# Designing a minibinder against a phage head closure protein

How does a small helical protein hold on to the exposed face of a set of β-strands? On this phage head closure protein from Hyphomicrobiales, nonpolar side chains lie beside charged ones and open backbone groups. A binder must cover the former while paying for any water it strips from the latter.

Target sequence: MTAIGDFRHRLALQAADEIEDGAGGVTRSWVTLGQVWSAIEPLSLGDRLSSDKRLGLLTHRILLRHRTDVTLSHRFVLGSRIFSIRAVRDPDERERLLECPLRQQLCVPRSMAR

Starting binder, 68 residues: PLNLTEMYEIMKRFMREIRKEIGDKLPGMPHSEIMQRLMNKAQDRPELASREEFREIMSNYIERLKNQ

The predicted pose of the binder on its target:
């Protein structure tokens, strides 16, 4: 039985930002902020069919300890797998947990490949 | 204690200050000199400067800056 409180995967939390270059321009890049212990699981067919259409295609769900600093502008990375964050919610409204429906990207952006 | 996002925002503020001080010389500056300047900015906050997470954030940022 995989308990949600059993956070066994370390995912990289990344922030997207524009980084100034020396030629007066900016380049968008992903910077790893650190690792976060989490429970990640693929969504069942039933869960995918019942999801809010405004969120787009969802593939996974992540659960982590409650925090207030994860937003839709961040992403999670596990090895070579990149997950965009589609929503951020407190699943039981007790400020114990944070649930993020995710979509796994089909290709690796060039900035992540580094 | 500060979380990862808060530390990242502080590091970005230090980088803005450094850019103001050195202008357009930043892209040619070696990783170690940029790191030293960031650590100098953090010296008034030794709890922050000593944290492994903060040092990792600075290193990751500089890597992205140099490898763009």
């Amino acid at each position: 039985m995989t308990a949600i409180g059993d956070f066994r995967h370390r995912l990289a939390l990344q922030a997207a930002d524009e980084i100034e270059d020396g030629a007066g321009g900016v380049t968008r890049s992903w910077v790893t902020l650190g690792q976060v212990w989490s429970a990640i699981e693929p969504l069942s067919l039933g869960d995918r069919l019942s999801s809010d259409k405004r969120l787009g295609l969802l593939t996974h769900r992540i659960l982590l300890r409650h925090r207030t600093d994860v937003t839709l502008s961040h992403r999670f990375v596990l090895g070579s797998r990149i997950f965009s964050i589609r929503a951020v919610r407190d699943p039981d409204e007790r400020e114990r947990l944070l649930e993020c429906p995710l979509r796994q990207q089909l290709c690796v952006p060039r900035s992540m490949a580094r | 204690p500060l979380n990862l996002t808060e530390m990242y925002e502080i590091m970005k503020r230090f980088m803005r200050e450094i850019r103001k001080e050195i202008g357009d010389k930043l892209p040619g500056m070696p990783h170690s000199e940029i790191m030293q300047r960031l650590m100098n900015k953090a010296q008034d906050r030794p709890e922050l400067a000593s944290r492994e997470e903060f040092r990792e954030i600075m290193s990751n940022y500089i890597e992205r800056l140099k490898n763009q």

The target's strands present Ala15, Ile19, Val31 and Leu33 alongside Asp17, with Asp69 in a nearby loop. The binder approaches mainly through helices 1 and 4. Every structure and outcome here is a computed view of the interface, not a laboratory measurement.

## Step 1: p.Tyr8Leu + p.Arg64Asp

This pair yields a binder predicted to grip the target less firmly than the starting design. Tyr8, in binder helix 1, covers target Ala15, Val31 and Leu33 and hydrogen-bonds to Asp17. Arg64, in helix 4, lies against target Val31 and Arg114 and hydrogen-bonds to Ser29 and the Ser111 backbone. The variant cannot be placed reliably, and the two effects cannot be separated.

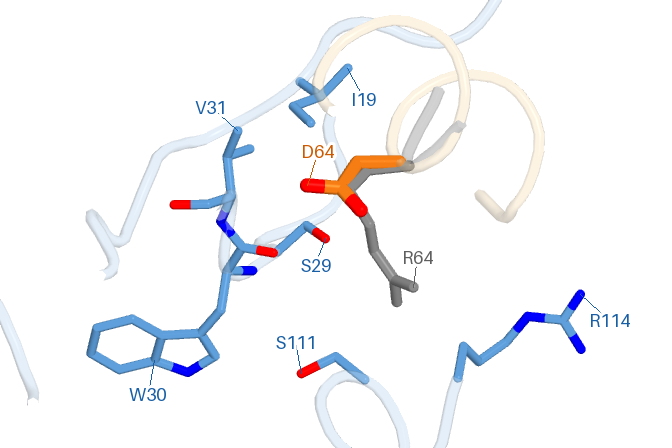
The p.Arg64Asp edit, with the variant overlaid on the earlier pose, near target Ser29, Val31 and Arg114; close-ups show old side chains in gray, new ones in orange and target residues in blue. Dashes in these pictures mark polar contacts in a single prediction; the text counts only contacts that most of the models share.

## Step 2: p.Arg64Asp

For p.Arg64Asp alone, the predicted result is a large loss in binding relative to the starting design, with no dependable pose. Removing a positive charge beside target Arg114 might seem helpful, but aspartate is short. It probably sacrifices the arginine's reach and its cover over target Val31.

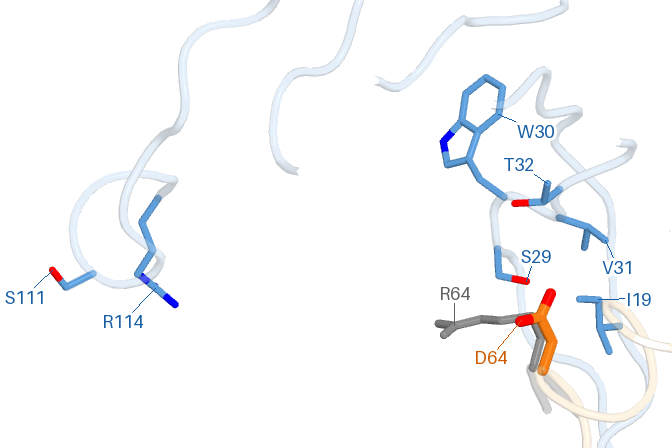
The p.Arg64Asp edit with target Ser29, Val31, Ser111 and Arg114.

## Step 3: p.Asp24Ala

Once p.Asp24Ala is introduced, the predicted interaction persists essentially unaltered. Neither side chain at this binder loop position keeps a steady contact with the target, which likely explains the indifference. The starting design stays.

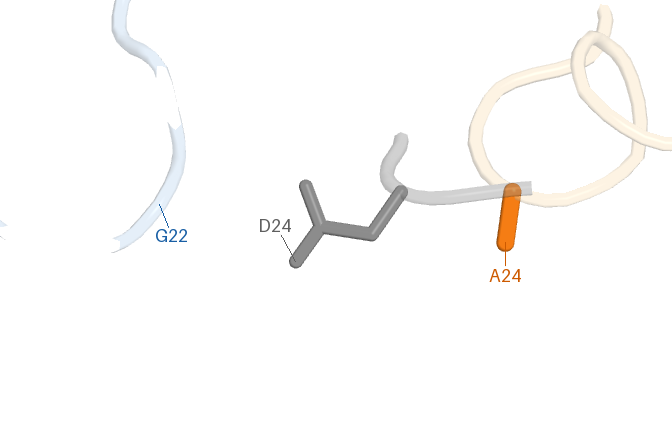
The p.Asp24Ala edit with target Gly22.

## Step 4: p.Asn60Gly

This edit yields a binder expected to hold less firmly than the starting design. Asn60, in helix 4, hydrogen-bonds to the backbone of target Thr32. Glycine has no side chain to do this and may also loosen the helix. The variant's position on the target is uncertain.

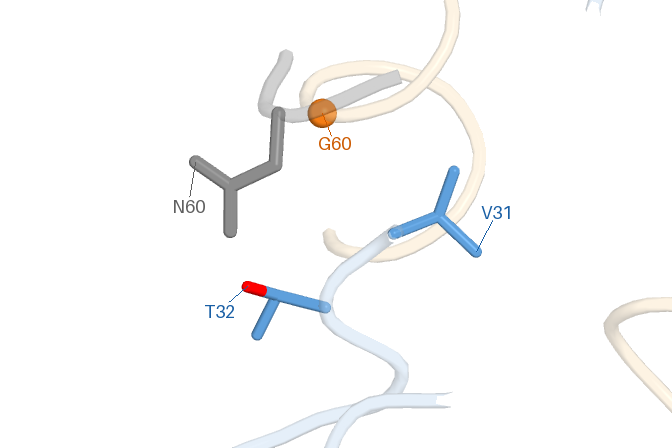
The p.Asn60Gly edit with target Val31 and Thr32.

## Step 5: p.Leu4Phe

Predicted binding for p.Leu4Phe shows a loss relative to the starting design. Leu4, at the start of helix 1, rests against target Leu33 and Gly34. A rigid ring may fit this spot poorly, although the variant gives no trustworthy pose in which to check.

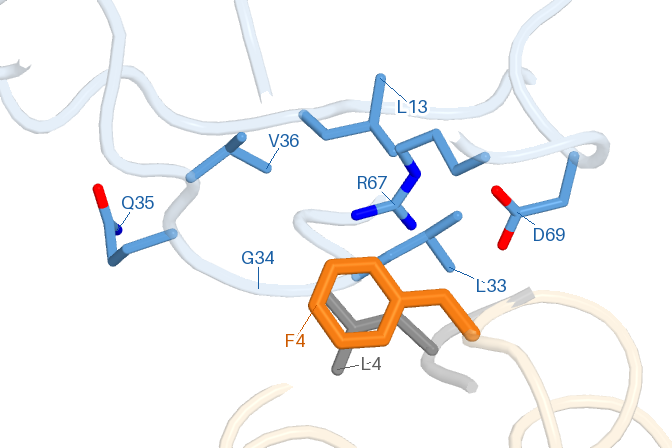
The p.Leu4Phe edit with target Leu13, Leu33, Gly34 and Asp69.

## Step 6: p.Tyr61Asp + p.Arg64Gln

With these edits, the modelled interaction weakens sharply relative to the starting design, and no clear arrangement emerges. Tyr61, in helix 4, covers target Ile19 and Val31, and Arg64 also leans on Val31. Shorter polar replacements probably leave this nonpolar patch poorly covered, but neither edit is tested alone.

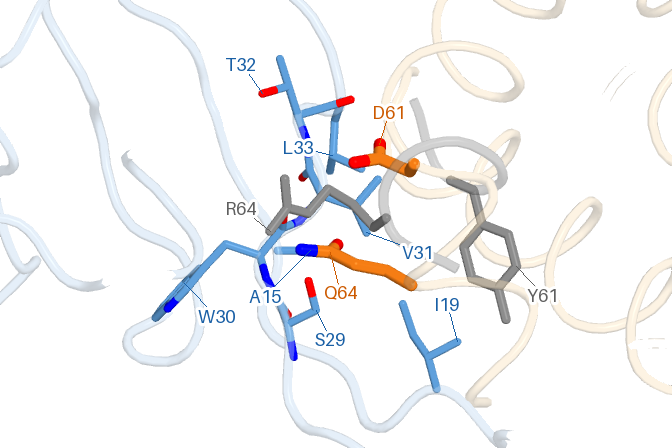
The p.Tyr61Asp and p.Arg64Gln edits, overlaid on the earlier pose, with target Ile19, Ser29 and Val31.

## Step 7: p.Tyr8Phe

This edit yields a binder predicted to grip far more firmly than the starting design. Removing the hydroxyl costs the hydrogen bond to target Asp17, but the ring keeps Ala15, Val31 and Leu33 and adds Ala16. Binder Tyr61 now touches Asp17 and hydrogen-bonds to it. A plausible reading is that the plain ring settles better onto the nonpolar patch while Tyr61 takes over the polar role.

The predicted gain comes despite lost salt bridges from binder Lys12 to target Asp17 and from binder Arg19 to target Glu20, and despite binder Leu4 leaving target Gly34. Phe8 is carried forward in the best design so far.

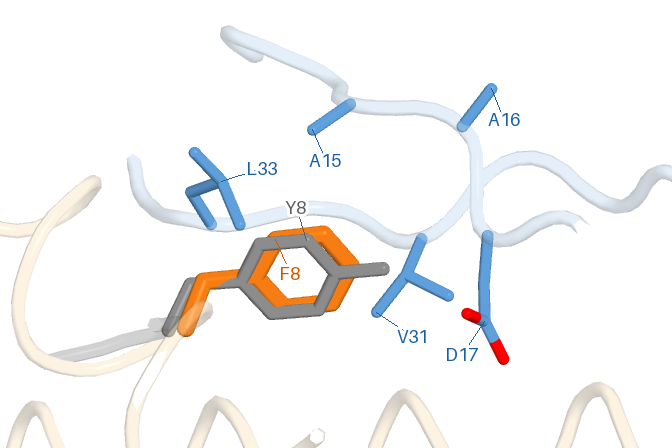
The p.Tyr8Phe edit with target Ala15, Ala16, Asp17, Val31 and Leu33.

## Step 8: p.Phe8Met + p.Lys12Arg

Here the computed result is a large loss in binding relative to the best design so far. Methionine replaces the ring on the target's nonpolar patch, while arginine replaces the helix 1 lysine that lies against target Asp17. Both swaps look conservative, yet the variant finds no convincing placement. This step cannot tell us which matters.

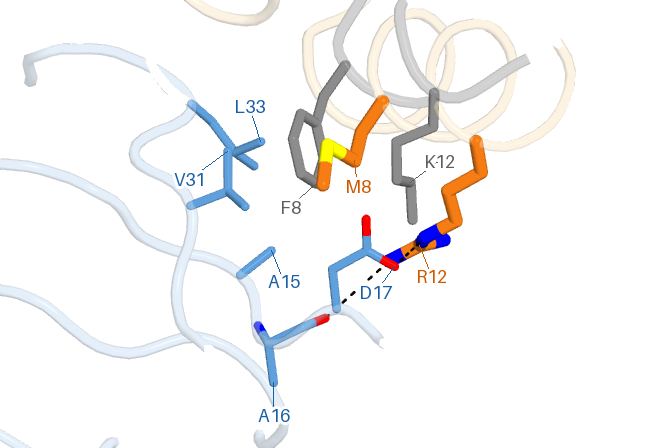
The p.Phe8Met and p.Lys12Arg edits with target Ala15, Asp17, Val31 and Leu33.

## Step 9: p.Tyr61Lys

Once p.Tyr61Lys is introduced, the predicted interaction weakens relative to the best design so far. Tyr61 hydrogen-bonds to target Asp17 and lies against both Asp17 and Val31. Lysine keeps Val31 and forms a salt bridge with Asp17. An exposed ion pair competes with water, and apparently does not repay the loss of the ring.

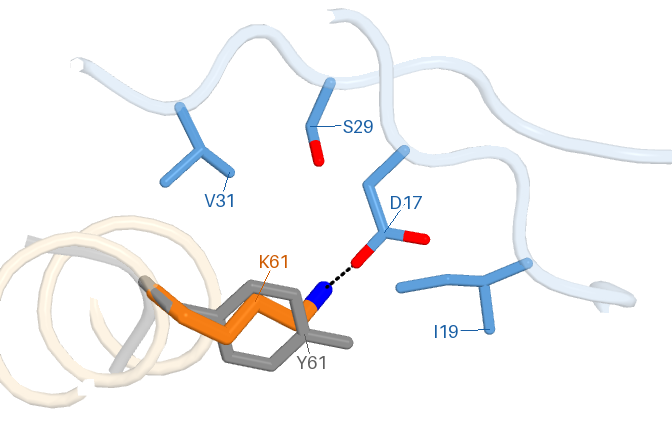
The p.Tyr61Lys edit with target Asp17, Ile19 and Val31.

## Step 10: p.Leu4Ile + p.Ile57Ala

This pair yields a binder expected to grip less firmly than the best design so far. Both positions touch target Leu33 before and after. Ile4 even adds contacts with target Leu13 and Asp69, including a backbone hydrogen bond to the latter. The contacts do not explain the loss, though the small Ala57 in helix 4 may cover Leu33 less fully.

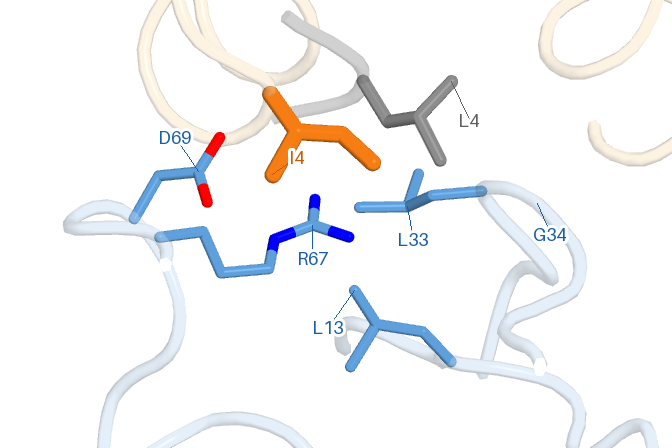
The p.Leu4Ile edit with target Leu13, Leu33 and Asp69.

## Step 11: p.Phe8Met + p.Lys12Gln

Modelled binding for this variant falls far below that of the best design so far. Met8 keeps target Val31 and Leu33 and touches Asp17, but gives up Ala15 and Ala16. Gln12 hydrogen-bonds to Asp17, where lysine simply lay against it. The uncovered alanines suggest a cause, although two residues change together.

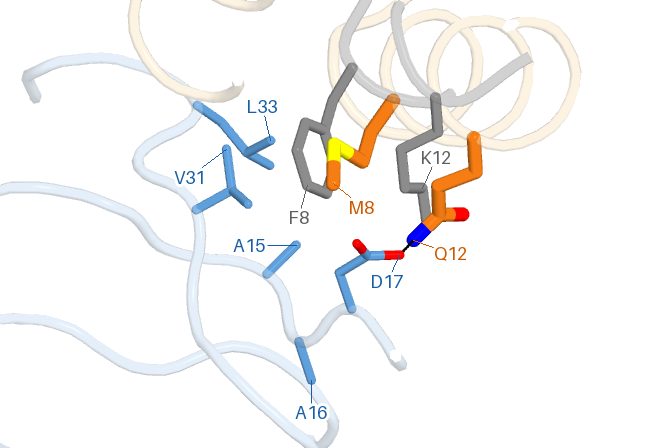
The p.Phe8Met and p.Lys12Gln edits with target Ala15, Ala16, Asp17, Val31 and Leu33.

## Step 12: p.Phe8Met

With p.Phe8Met alone, the predicted interaction weakens greatly relative to the best design so far, and the pose is unresolved. This edit could therefore account for steps 8 and 11 without either change at position 12. Being nonpolar is evidently insufficient: a flexible chain probably cannot span target Ala15, Ala16, Val31 and Leu33 as a flat ring does.

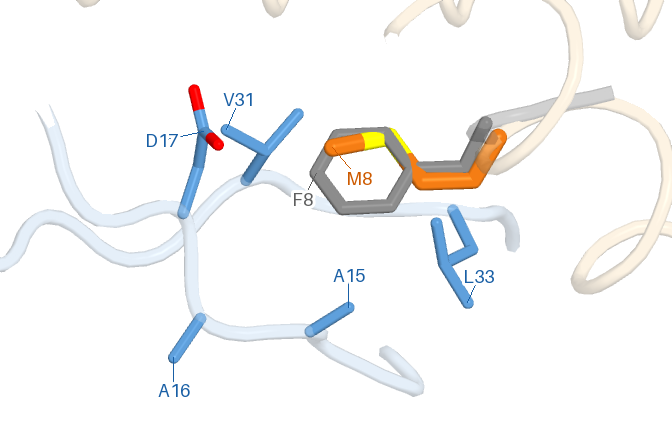
The p.Phe8Met edit with target Ala15, Ala16, Val31 and Leu33.

## Step 13: p.Leu4Lys + p.Lys12Asp

These edits yield a binder predicted to hold far less firmly than the best design so far, with no reliable placement. Lys4 brings a positive charge to the position touching target Leu33, and Asp12 puts a negative one beside target Asp17. Repulsion between the aspartates is plausible, but either edit could contribute.

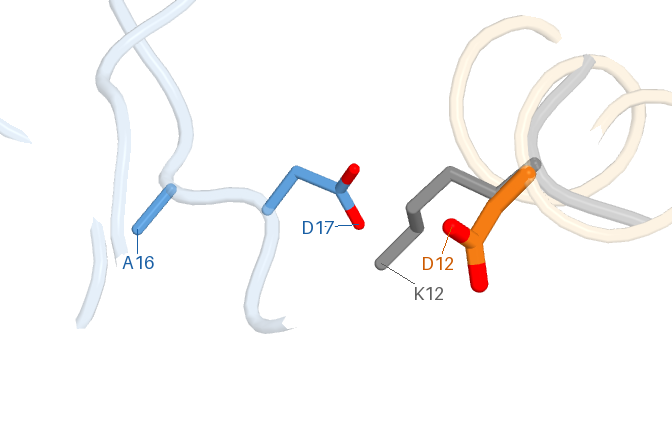
The p.Lys12Asp edit, overlaid on the earlier pose, with target Ala16 and Asp17.

## Step 14: p.Arg13Lys

For p.Arg13Lys, predicted binding is roughly at parity with the best design so far. This helix 1 position makes no lasting target contact with either side chain, and its charge is preserved. The edit is not carried forward.

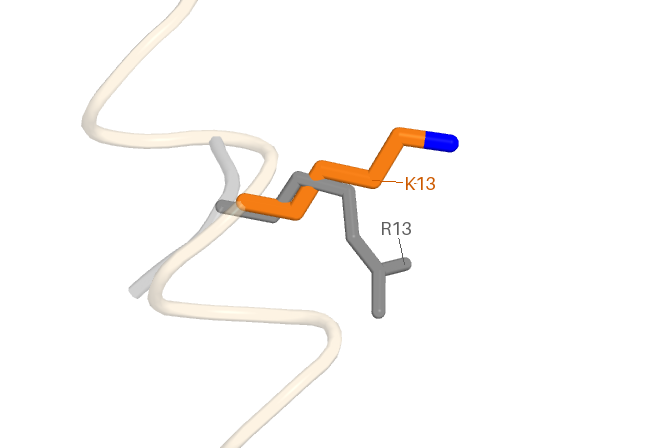
The p.Arg13Lys edit, with no target residue close enough to draw.

## Step 15: p.Asn60Asp + p.Tyr61Gly

Once this pair is introduced, the computed interaction weakens sharply relative to the best design so far, leaving the pose in doubt. Unlike asparagine, a charged aspartate cannot donate a side-chain hydrogen bond, which may matter at the target Thr32 backbone. Glycine removes the ring serving target Asp17 and Val31. Their separate costs are unknown.

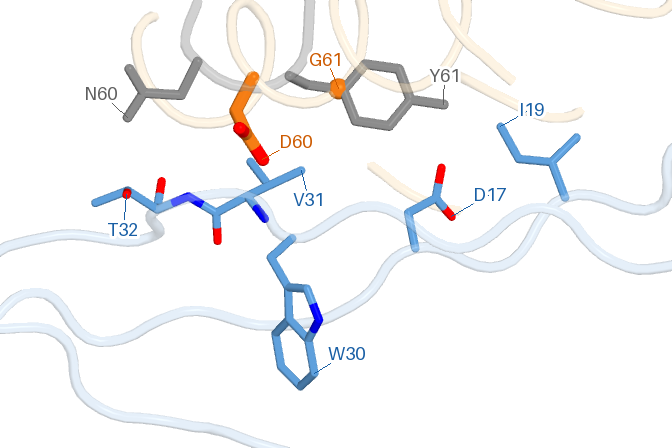
The p.Asn60Asp and p.Tyr61Gly edits, overlaid on the earlier pose, with target Asp17, Val31 and Thr32.

## Step 16: p.Lys12Tyr + p.Arg64Val

This pair yields a binder expected to grip far less firmly than the best design so far. In that design, Arg64 touches target Val31 and hydrogen-bonds to the Trp30 backbone. Valine may be too short to substitute, and Tyr12 may crowd target Asp17. Without a settled pose, both remain guesses.

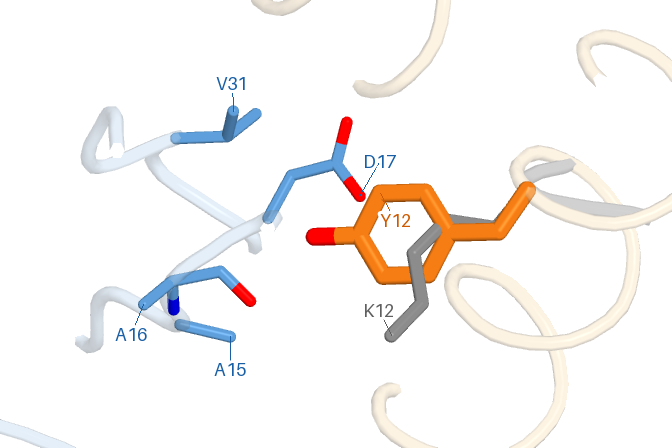
The p.Lys12Tyr edit, overlaid on the earlier pose, with target Ala16, Asp17 and Val31.

## Step 17: p.Leu4Glu + p.Arg64Met

For this variant, the predicted result is a gain in binding over the best design so far. Glu4 keeps the contact with target Leu33, adds a salt bridge to Arg67 and makes a backbone hydrogen bond to Asp69. Met64 gives up the hydrogen bond to target Trp30 but extends its cover from Val31 to Ile19 and Ser29. Binder Gln68 also gains a hydrogen bond to Ser29.

Both changes make chemical sense: an acid meets a base, and a long uncharged chain meets a largely nonpolar surface. Neither can be credited alone, and both are carried forward.

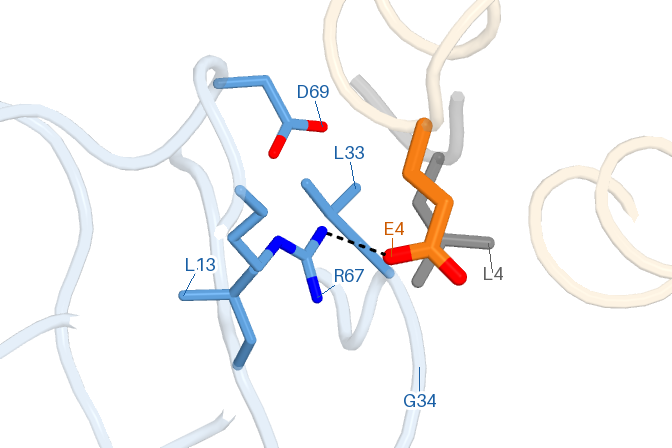
The p.Leu4Glu edit with target Leu33, Arg67 and Asp69.

## Step 18: p.Ile57Gly + p.Met64Val

With these edits, the modelled interaction weakens greatly relative to the best design so far, and the binder has no well-defined position. Glycine removes the side chain against target Leu33, while valine shortens the one spanning Ile19, Ser29 and Val31. Both also favor helices less than the residues they replace, so lost cover and a less stable helix 4 could each contribute.

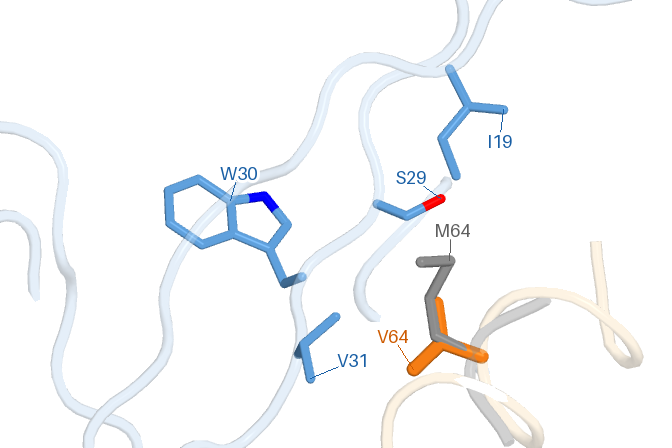
The p.Met64Val edit with target Ile19, Ser29 and Val31.

## The resulting design

The best design overall comes from step 17 and carries p.Leu4Glu + p.Tyr8Phe + p.Arg64Met. It is predicted to bind far better than the starting design, with a confidently modelled interface.

Final binder: PLNETEMFEIMKRFMREIRKEIGDKLPGMPHSEIMQRLMNKAQDRPELASREEFREIMSNYIEMLKNQ

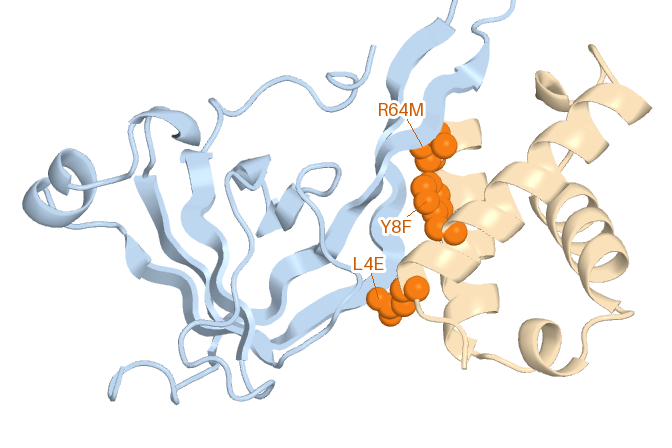
The whole final complex, with the target in pale blue, the binder in pale orange and side chains that differ from the start as orange spheres.

## What this target wants from a binder

The predictions favor aromatic cover at the center. Binder position 8 does best as phenylalanine, lying across target Ala15, Ala16, Val31 and Leu33. Position 61 favors tyrosine, which both covers target Val31 and hydrogen-bonds to Asp17. Beside them, the favored design has a long side chain at 64, methionine, reaching target Ile19, and keeps Ile57 against Leu33, although position 57 is never changed alone.

Around the rim, the predictions favor matched polar partners. Binder Glu4, supported only together with Met64, pairs with target Arg67, and Asn60 bonds to the Thr32 backbone. Binder Lys12 stays against target Asp17, though no step isolates its value. Binder Thr5 bonds to target Asp69 and His74, and Gln68 to Ser29, but neither is varied.

The predictions argue against methionine at binder position 8, lysine at 61, phenylalanine at 4, glycine at 60 and aspartate at 64. More tentatively, they disfavor shortening the side chains at 57, 61 and 64, or placing an acid beside target Asp17. Above all, they discourage trading a well-seated ring for an extra polar contact.